The starting design is a 118-residue nanobody directed at a bacterial YafQ family toxin from a type II toxin-antitoxin system. Its three binding loops, CDR1 to CDR3, sit across the target's N-terminal strand and neighbouring helices.

Target: MRKVSRTTQFKKDVKRIQKRGKRFDTFKSIIIQLAKGEKLSERFRDHALVGEYKGSRECHIEPDWLLIYELTDDEIVLVRTGSHADLFK

Starting nanobody: EVQLVESGGGVVQPGRSLRLSCAASGFTISFYFMHWVRQAPGKGLEWIGNIEMGGRLNYNPSLKSLVTISRDDSTNTLYLQMNSLRAEDTAIYYCARSDIFDDDFDYWGKGTLVTVSS

Here is the predicted structure of the unmutated complex.
Amino acid sequence: MRKVSRTTQFKKDVKRIQKRGKRFDTFKSIIIQLAKGEKLSERFRDHALVGEYKGSRECHIEPDWLLIYELTDDEIVLVRTGSHADLFK
Amino acid sequence: EVQLVESGGGVVQPGRSLRLSCAASGFTISFYFMHWVRQAPGKGLEWIGNIEMGGRLNYNPSLKSLVTISRDDSTNTLYLQMNSLRAEDTAIYYCARSDIFDDDFDYWGKGTLVTVSS
């Protein structure tokens, strides 16, 4: 499994999402799959980002709940999470 | 049912080494952050270190040279190796679990007592 790291901003993002009462079961499953190097289901729309987050990837935990992450052979870095409004203003 | 069961404690002479085990059931240990914490008599909880989901190790800086944490995924078991034990290492040793989303511990073992005495 890849090592899983979290940015300081990711930890803050998680607290905000927790206050919204979101369930994290799907989010946990996505992280486990990414850490194992498994391909995500197409419904999560995993793709590379451009612009501000160039070099990162994005997937959709829910239609308006995003995960921004960086991926190497041996590490996943959880960069940001939240709605489109949270992350892209 | 999530359970954490520590073992390997007991009375040990100063200068010796000891390995503690934490047998986990009801979940896959490698999908969580696993921690060792101790409580000396009359003291508060002291975090020893953890092993993260992907195998990264983090240690309390004051204990880093004295302890080694490891995990055996095939037996779902967490270990704490302690070296050069001193009387101040006398404590109840606990394993604990946290998820990647929150630094709070959601499950604890009942602990195993280590007494360092001549």
């Amino acid at each position: 499994m890849r090592k899983v790291s979290r940015t300081t901003q990711f930890k803050k993002d998680v607290k905000r999402i927790q206050k919204r009462g979101k369930r994290f079961d799907t989010f946990k499953s996505i992280i486990i799959q990414l850490a194992k190097g498994e391909k995500l289901s197409e419904r999560f729309r995993d793709h590379a980002l451009v612009g501000e987050y160039k070099g990162s990837r994005e997937c959709h935990i829910e239609p308006d709940w995003l995960l921004i992450y960086e991926l190497t052979d041996d590490e996943i870095v959880l960069v940001r999470t939240g709605s489109h409004a949270d992350l892209f203003k | 049912e999530v359970q954490l069961v520590e073992s390997g404690g007991g009375v040990v002479q100063p200068g010796r080494s000891l390995r503690l085990s934490c047998a986990a059931s009801g979940f896959t240990i490698s999908f969580y952050f696993m921690h060792w914490v101790r409580q000396a008599p009359g003291k508060g909880l002291e975090w020893i270190g953890n092993i993260e989901m992907g195998g990264r190790l983090n240690y309390n800086p004051s204990l880093k040279s004295l302890v080694t944490i490891s995990r055996d995924d095939s037996t779902n078991t967490l270990y704490l190796q302690m070296n050069s034990l001193r009387a101040e290492d006398t404590a109840i040793y606990y394993c604990a679990r946290s998820d990647i989303f929150d630094d709070d511990f959601d499950y604890w073992g009942k602990g195993t007592l280590v007494t360092v005495s001549s």

Numbering is sequential along each chain. The binder's Phe31 and Met53 rest on target Met1 and Ile32, while its Ile100 and Phe101 lie against target Lys28 and Ile31. Binder Arg56, Asp99 and Asp103 form salt bridges with target Glu75, Lys28 and Arg6, respectively. All structures and binding effects here are computed, and experiments might show otherwise. Each variant is compared with the parent sequence, the best design so far.

## Variant 1

Together, D99G, F101N and D103N are expected to hurt greatly, and no reliable pose emerges. They remove the charges paired with target Lys28 and Arg6, plus the ring lying against target Val14, Phe24 and Phe27. Any of these losses could matter.

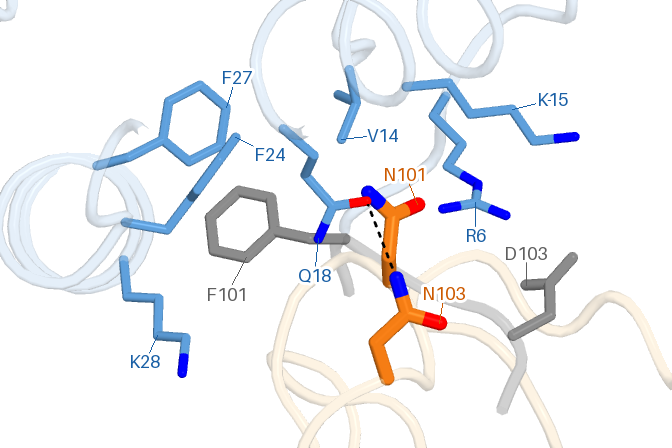
F101N and D103N, old side chains gray and new orange, with target Arg6, Phe24 and Phe27 in blue. Here and below, any dashes link polar atoms that lie close in one sampled model; the discussion ignores those that don't recur across predictions.

## Variant 2

Y32P, R56S and F101K are predicted to hurt severely, leaving the binder's placement uncertain. Lysine brings charge to a position that faced hydrophobic side chains, serine cannot keep the salt bridge to target Glu75, and proline may distort CDR1.

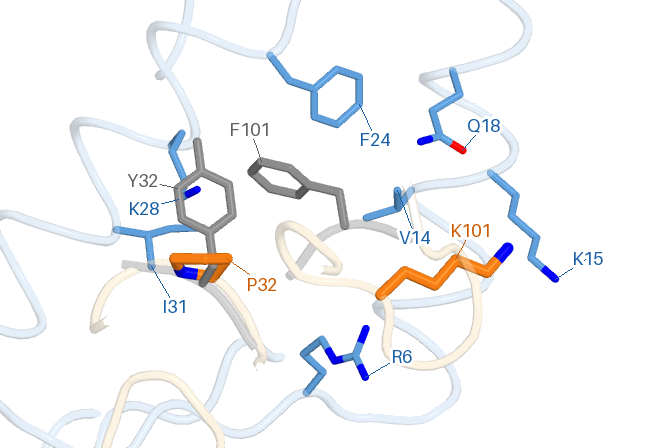
F101K and Y32P overlaid on the parent pose, near target Val14, Phe24 and Lys28.

## Variant 3

G54P with I100L is expected to hurt. The binder shifts, and its Pro54 meets target Met1, Ala35 and Lys36. Leu100 keeps the backbone hydrogen bond to target Arg6 but trades packing against Lys28 and Ile31 for Arg6 and Leu78, perhaps loosening its hold on the target helix.

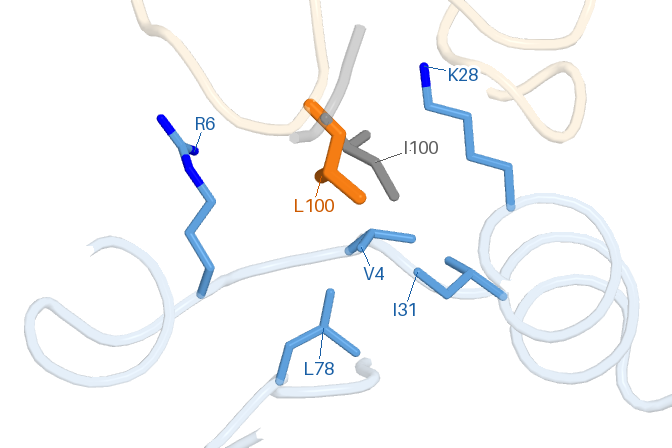
I100L among target Arg6, Lys28, Ile31 and Leu78.

## Variant 4

The prediction is that S30N and F31G hurt. Binder Gly31 retains its backbone hydrogen bond to target Lys28 but has no ring to cover target Met1, Ile32 and Lys36, and Asn30 adds little contact. Binder Arg56 also loses its bonds to target Ser5 and Glu75, so the cost may extend beyond CDR1.

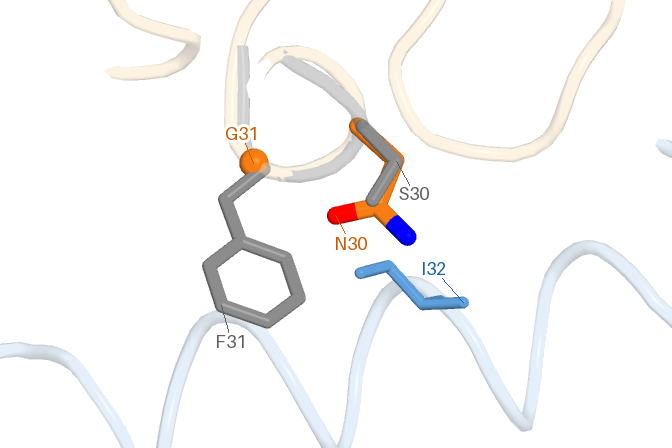
F31G and S30N near target Ile32, with the parent overlaid on the new pose.

## Variant 5

M53F and R56G are expected to help, and this variant becomes the parent sequence. Binder Phe53 keeps methionine's contacts with target Met1 and Ile32 and extends them to Val4 and Ala35. Gly56 gives up arginine's bonds to target Ser5 and Glu75. Broader hydrophobic contact may outweigh that loss, although neither substitution is tested alone.

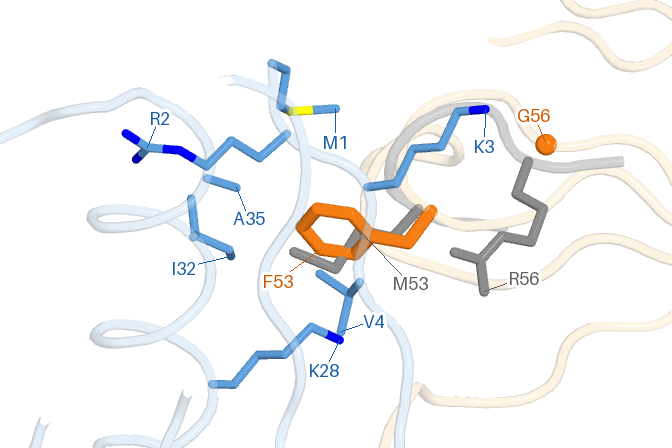
M53F and R56G beside target Met1, Lys3, Val4, Ile32 and Ala35.

## Variant 6

On its own, F33Y is expected to hurt badly. Binder Phe33 leans on target Arg6, whereas tyrosine instead hydrogen bonds to the backbone of target Val4. The hydroxyl may cost more to bury than its new bond repays.

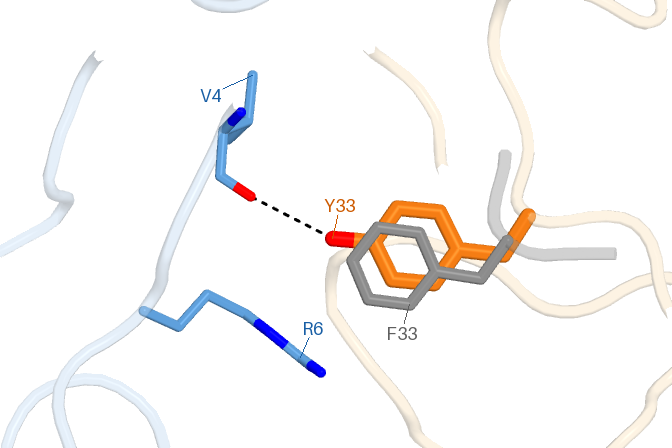
F33Y with target Val4 and Arg6.

## Variant 7

Combining F31D, F33D and F53M is predicted to hurt greatly. Binder Asp31 lets go of target Met1 and Lys36, Asp33 finds no lasting partner, and Met53 lacks the ring's reach to target Met1 and Ala35. Losing aromatic surface while adding charge beside a hydrophobic patch is a plausible cause.

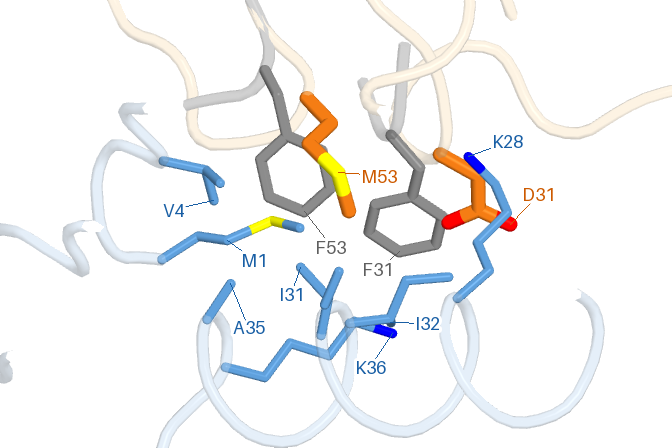
F53M and F31D near target Met1, Val4, Ile32 and Lys36.

## Variant 8

S30F, F101M and D103E are expected to hurt considerably, with no dependable model of the complex. Methionine may fit target Phe24 and Phe27 less well than a flat ring, the longer glutamate may misalign with target Arg6 and Lys11, and binder Phe30 adds bulk. These effects cannot be separated.

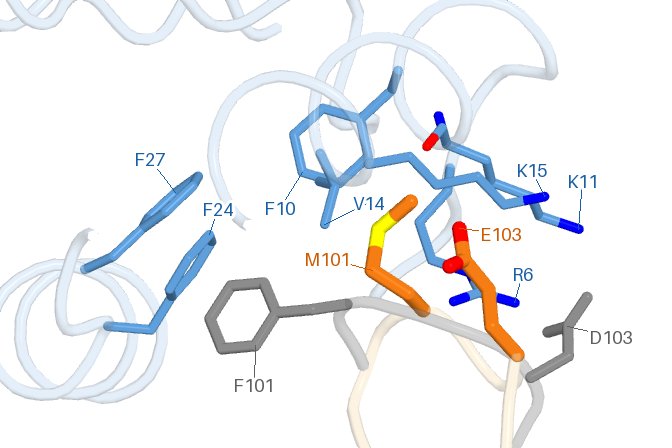
F101M and D103E overlaid on the parent pose, near target Arg6, Lys11, Phe24 and Phe27.

## Variant 9

F31L, F53A and I100V are expected to help, and all are carried forward. The smaller side chains touch less: Leu31 keeps just its backbone bond to target Lys28, Ala53 just its contact with target Ile32, and Val100 drops target Val4. However, the binder shifts, so its Tyr32 hydrogen bonds to target Lys28, Phe33 meets target Val4, and Glu52 meets target Lys3. This reseating may explain the gain.

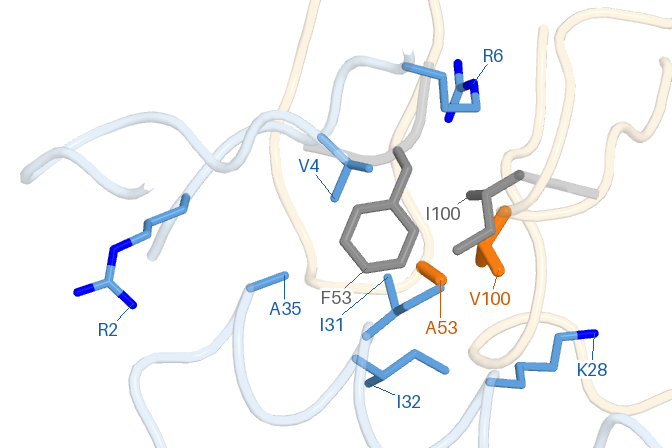
I100V and F53A among target Val4, Arg6, Ile31 and Ile32.

## Variant 10

The single substitution D99Q is expected to hurt. The salt bridge to target Lys28 becomes a hydrogen bond from a neutral amide, and binder Phe101 slips off target Lys28 and Ile31 while gaining Phe10. Negative charge seems better suited to this lysine.

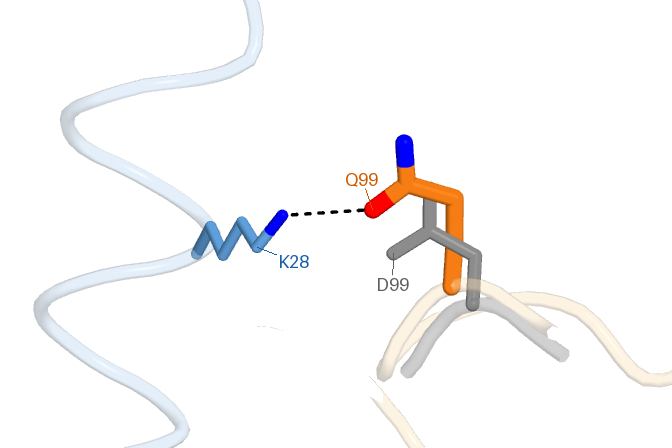
D99Q beside target Lys28.

## Variant 11

Y32M, V100N and D102Y are predicted to hurt severely, and the binder cannot be placed reliably. Methionine cannot reproduce tyrosine's hydrogen bond to target Lys28, and asparagine puts a polar group where valine met target Ile31. Binder Asp102 only grazed target Arg6, so its replacement is harder to interpret.

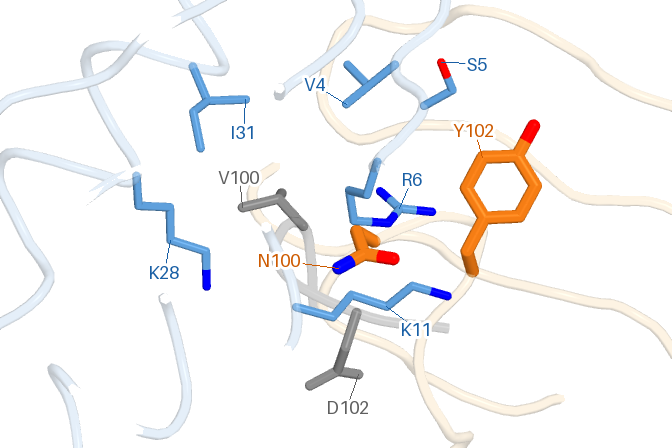
D102Y and V100N overlaid on the parent pose, near target Arg6, Lys28 and Ile31.

## Variant 12

G56S is expected to help, and it joins the parent sequence. Where glycine made almost no contact, serine hydrogen bonds to the backbone of target Arg2 and rests against target Lys3. That apparently outweighs the loss of binder Leu57's backbone bond to the same lysine.

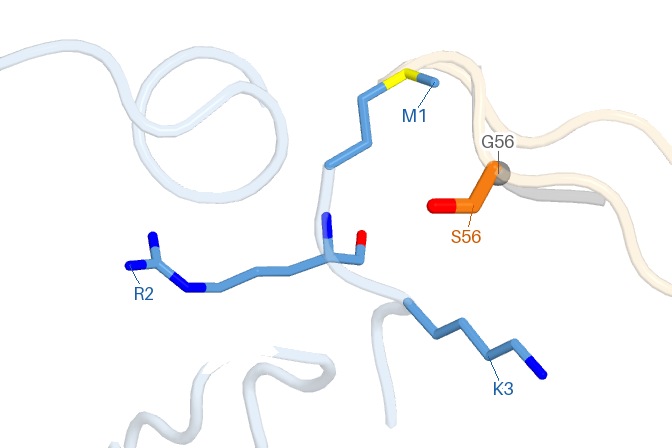
G56S with target Met1, Arg2 and Lys3.

## Variant 13

By itself, E52L is expected to hurt greatly, leaving the pose unresolved. Binder Glu52 lies along target Lys3 and hydrogen bonds to the backbone of target Val4. Leucine's side chain cannot make that bond, which may help anchor CDR2 to the strand.

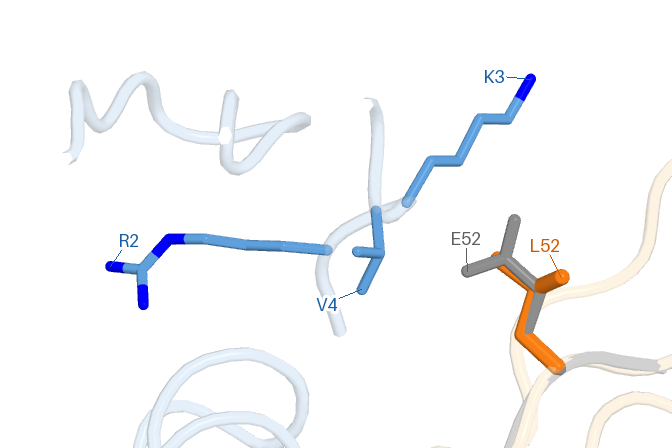
E52L overlaid on the parent pose, beside target Arg2, Lys3 and Val4.

## Variant 14

Pairing D99W with F101L is predicted to hurt badly. In a shifted pose, tryptophan reaches target Val4, Ile31 and Ile32 but forfeits the salt bridge to target Lys28. Of phenylalanine's partners, leucine keeps only target Phe24. The new hydrophobic contact apparently cannot replace what is lost.

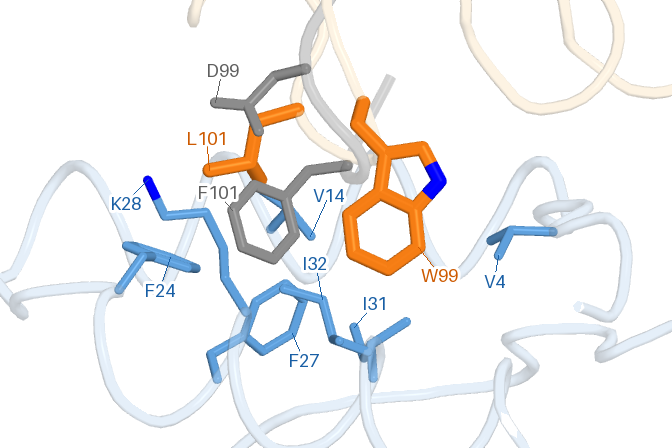
F101L and D99W among target Val4, Phe24, Lys28 and Ile31.

## Variant 15

G54Y is expected to hurt severely, and no trustworthy pose results. Binder Gly54 skims target Met1, Ala35 and Lys36. A large ring may not fit there, or the loop may need glycine's flexibility; both readings agree with the proline in variant 3.

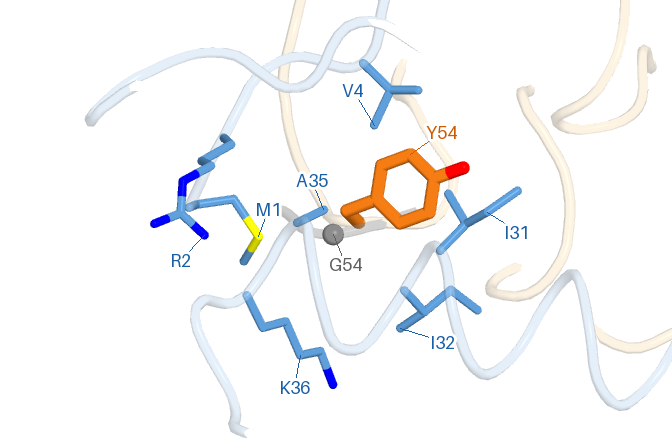
G54Y near target Met1, Ala35 and Lys36.

## Variant 16

As a group, L31Y, E52A and N58D are expected to hurt greatly, with the binding arrangement left in doubt. Alanine removes the hydrogen bond to target Val4, echoing variant 13. Aspartate also alters a partner of target Lys3, and tyrosine enlarges CDR1, so no single cause can be assigned.

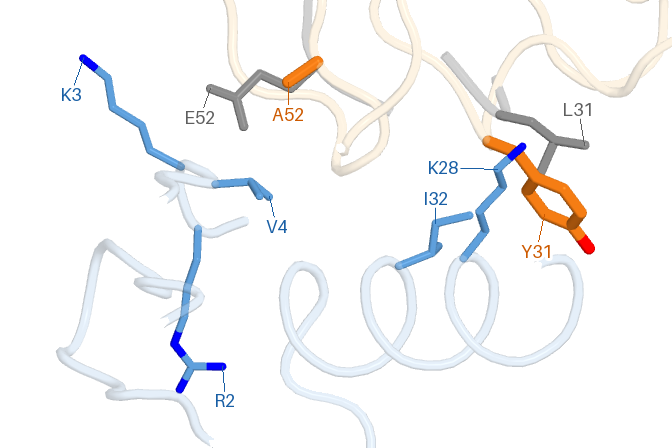
L31Y and E52A near target Lys3, Val4, Lys28 and Ile32.

## What the target wants

The best design is variant 12, which carries F31L, M53A, R56S and I100V relative to the start and is predicted to bind far better, with a confidently modelled interface.

Final nanobody: EVQLVESGGGVVQPGRSLRLSCAASGFTISLYFMHWVRQAPGKGLEWIGNIEAGGSLNYNPSLKSLVTISRDDSTNTLYLQMNSLRAEDTAIYYCARSDVFDDDFDYWGKGTLVTVSS

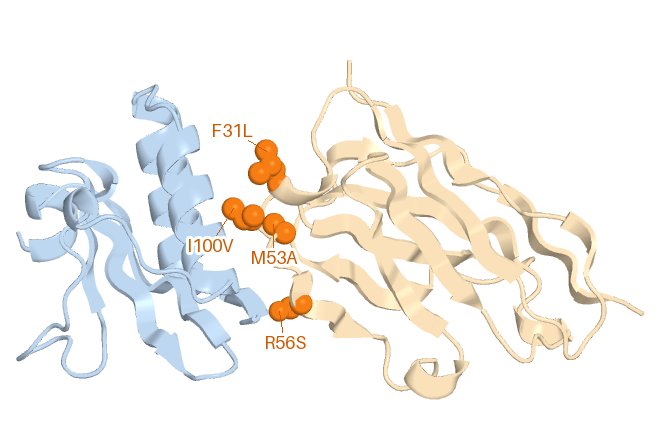
The final complex, with the target pale blue, the binder pale orange and side chains that differ from the start as orange spheres.

The predictions favor a CDR3 with a hydrophobic centre and acidic flanks. Aromatic Phe101 covers target Val14, Phe24, Phe27 and Ile31, while compact Val100 touches the helix and bonds through its backbone to target Arg6. Binder Asp99 pairs with target Lys28, and Asp103 with target Arg6 and Lys11. Of these binder positions, only 99 is tested alone.

Along the target's N-terminal strand, the predictions favor side chains that hydrogen bond to its backbone, as binder Glu52 and Ser56 do, with phenylalanine nearby at binder position 33. Binder Leu31 and Ala53 suit the interface in combination with Val100. The changes to avoid in the binder are a hydroxyl on Phe33, a nonpolar residue at 52, bulk at Gly54, loss of charge at 99 and probably loss of the ring at 101, since every variant lacking it is expected to bind far worse.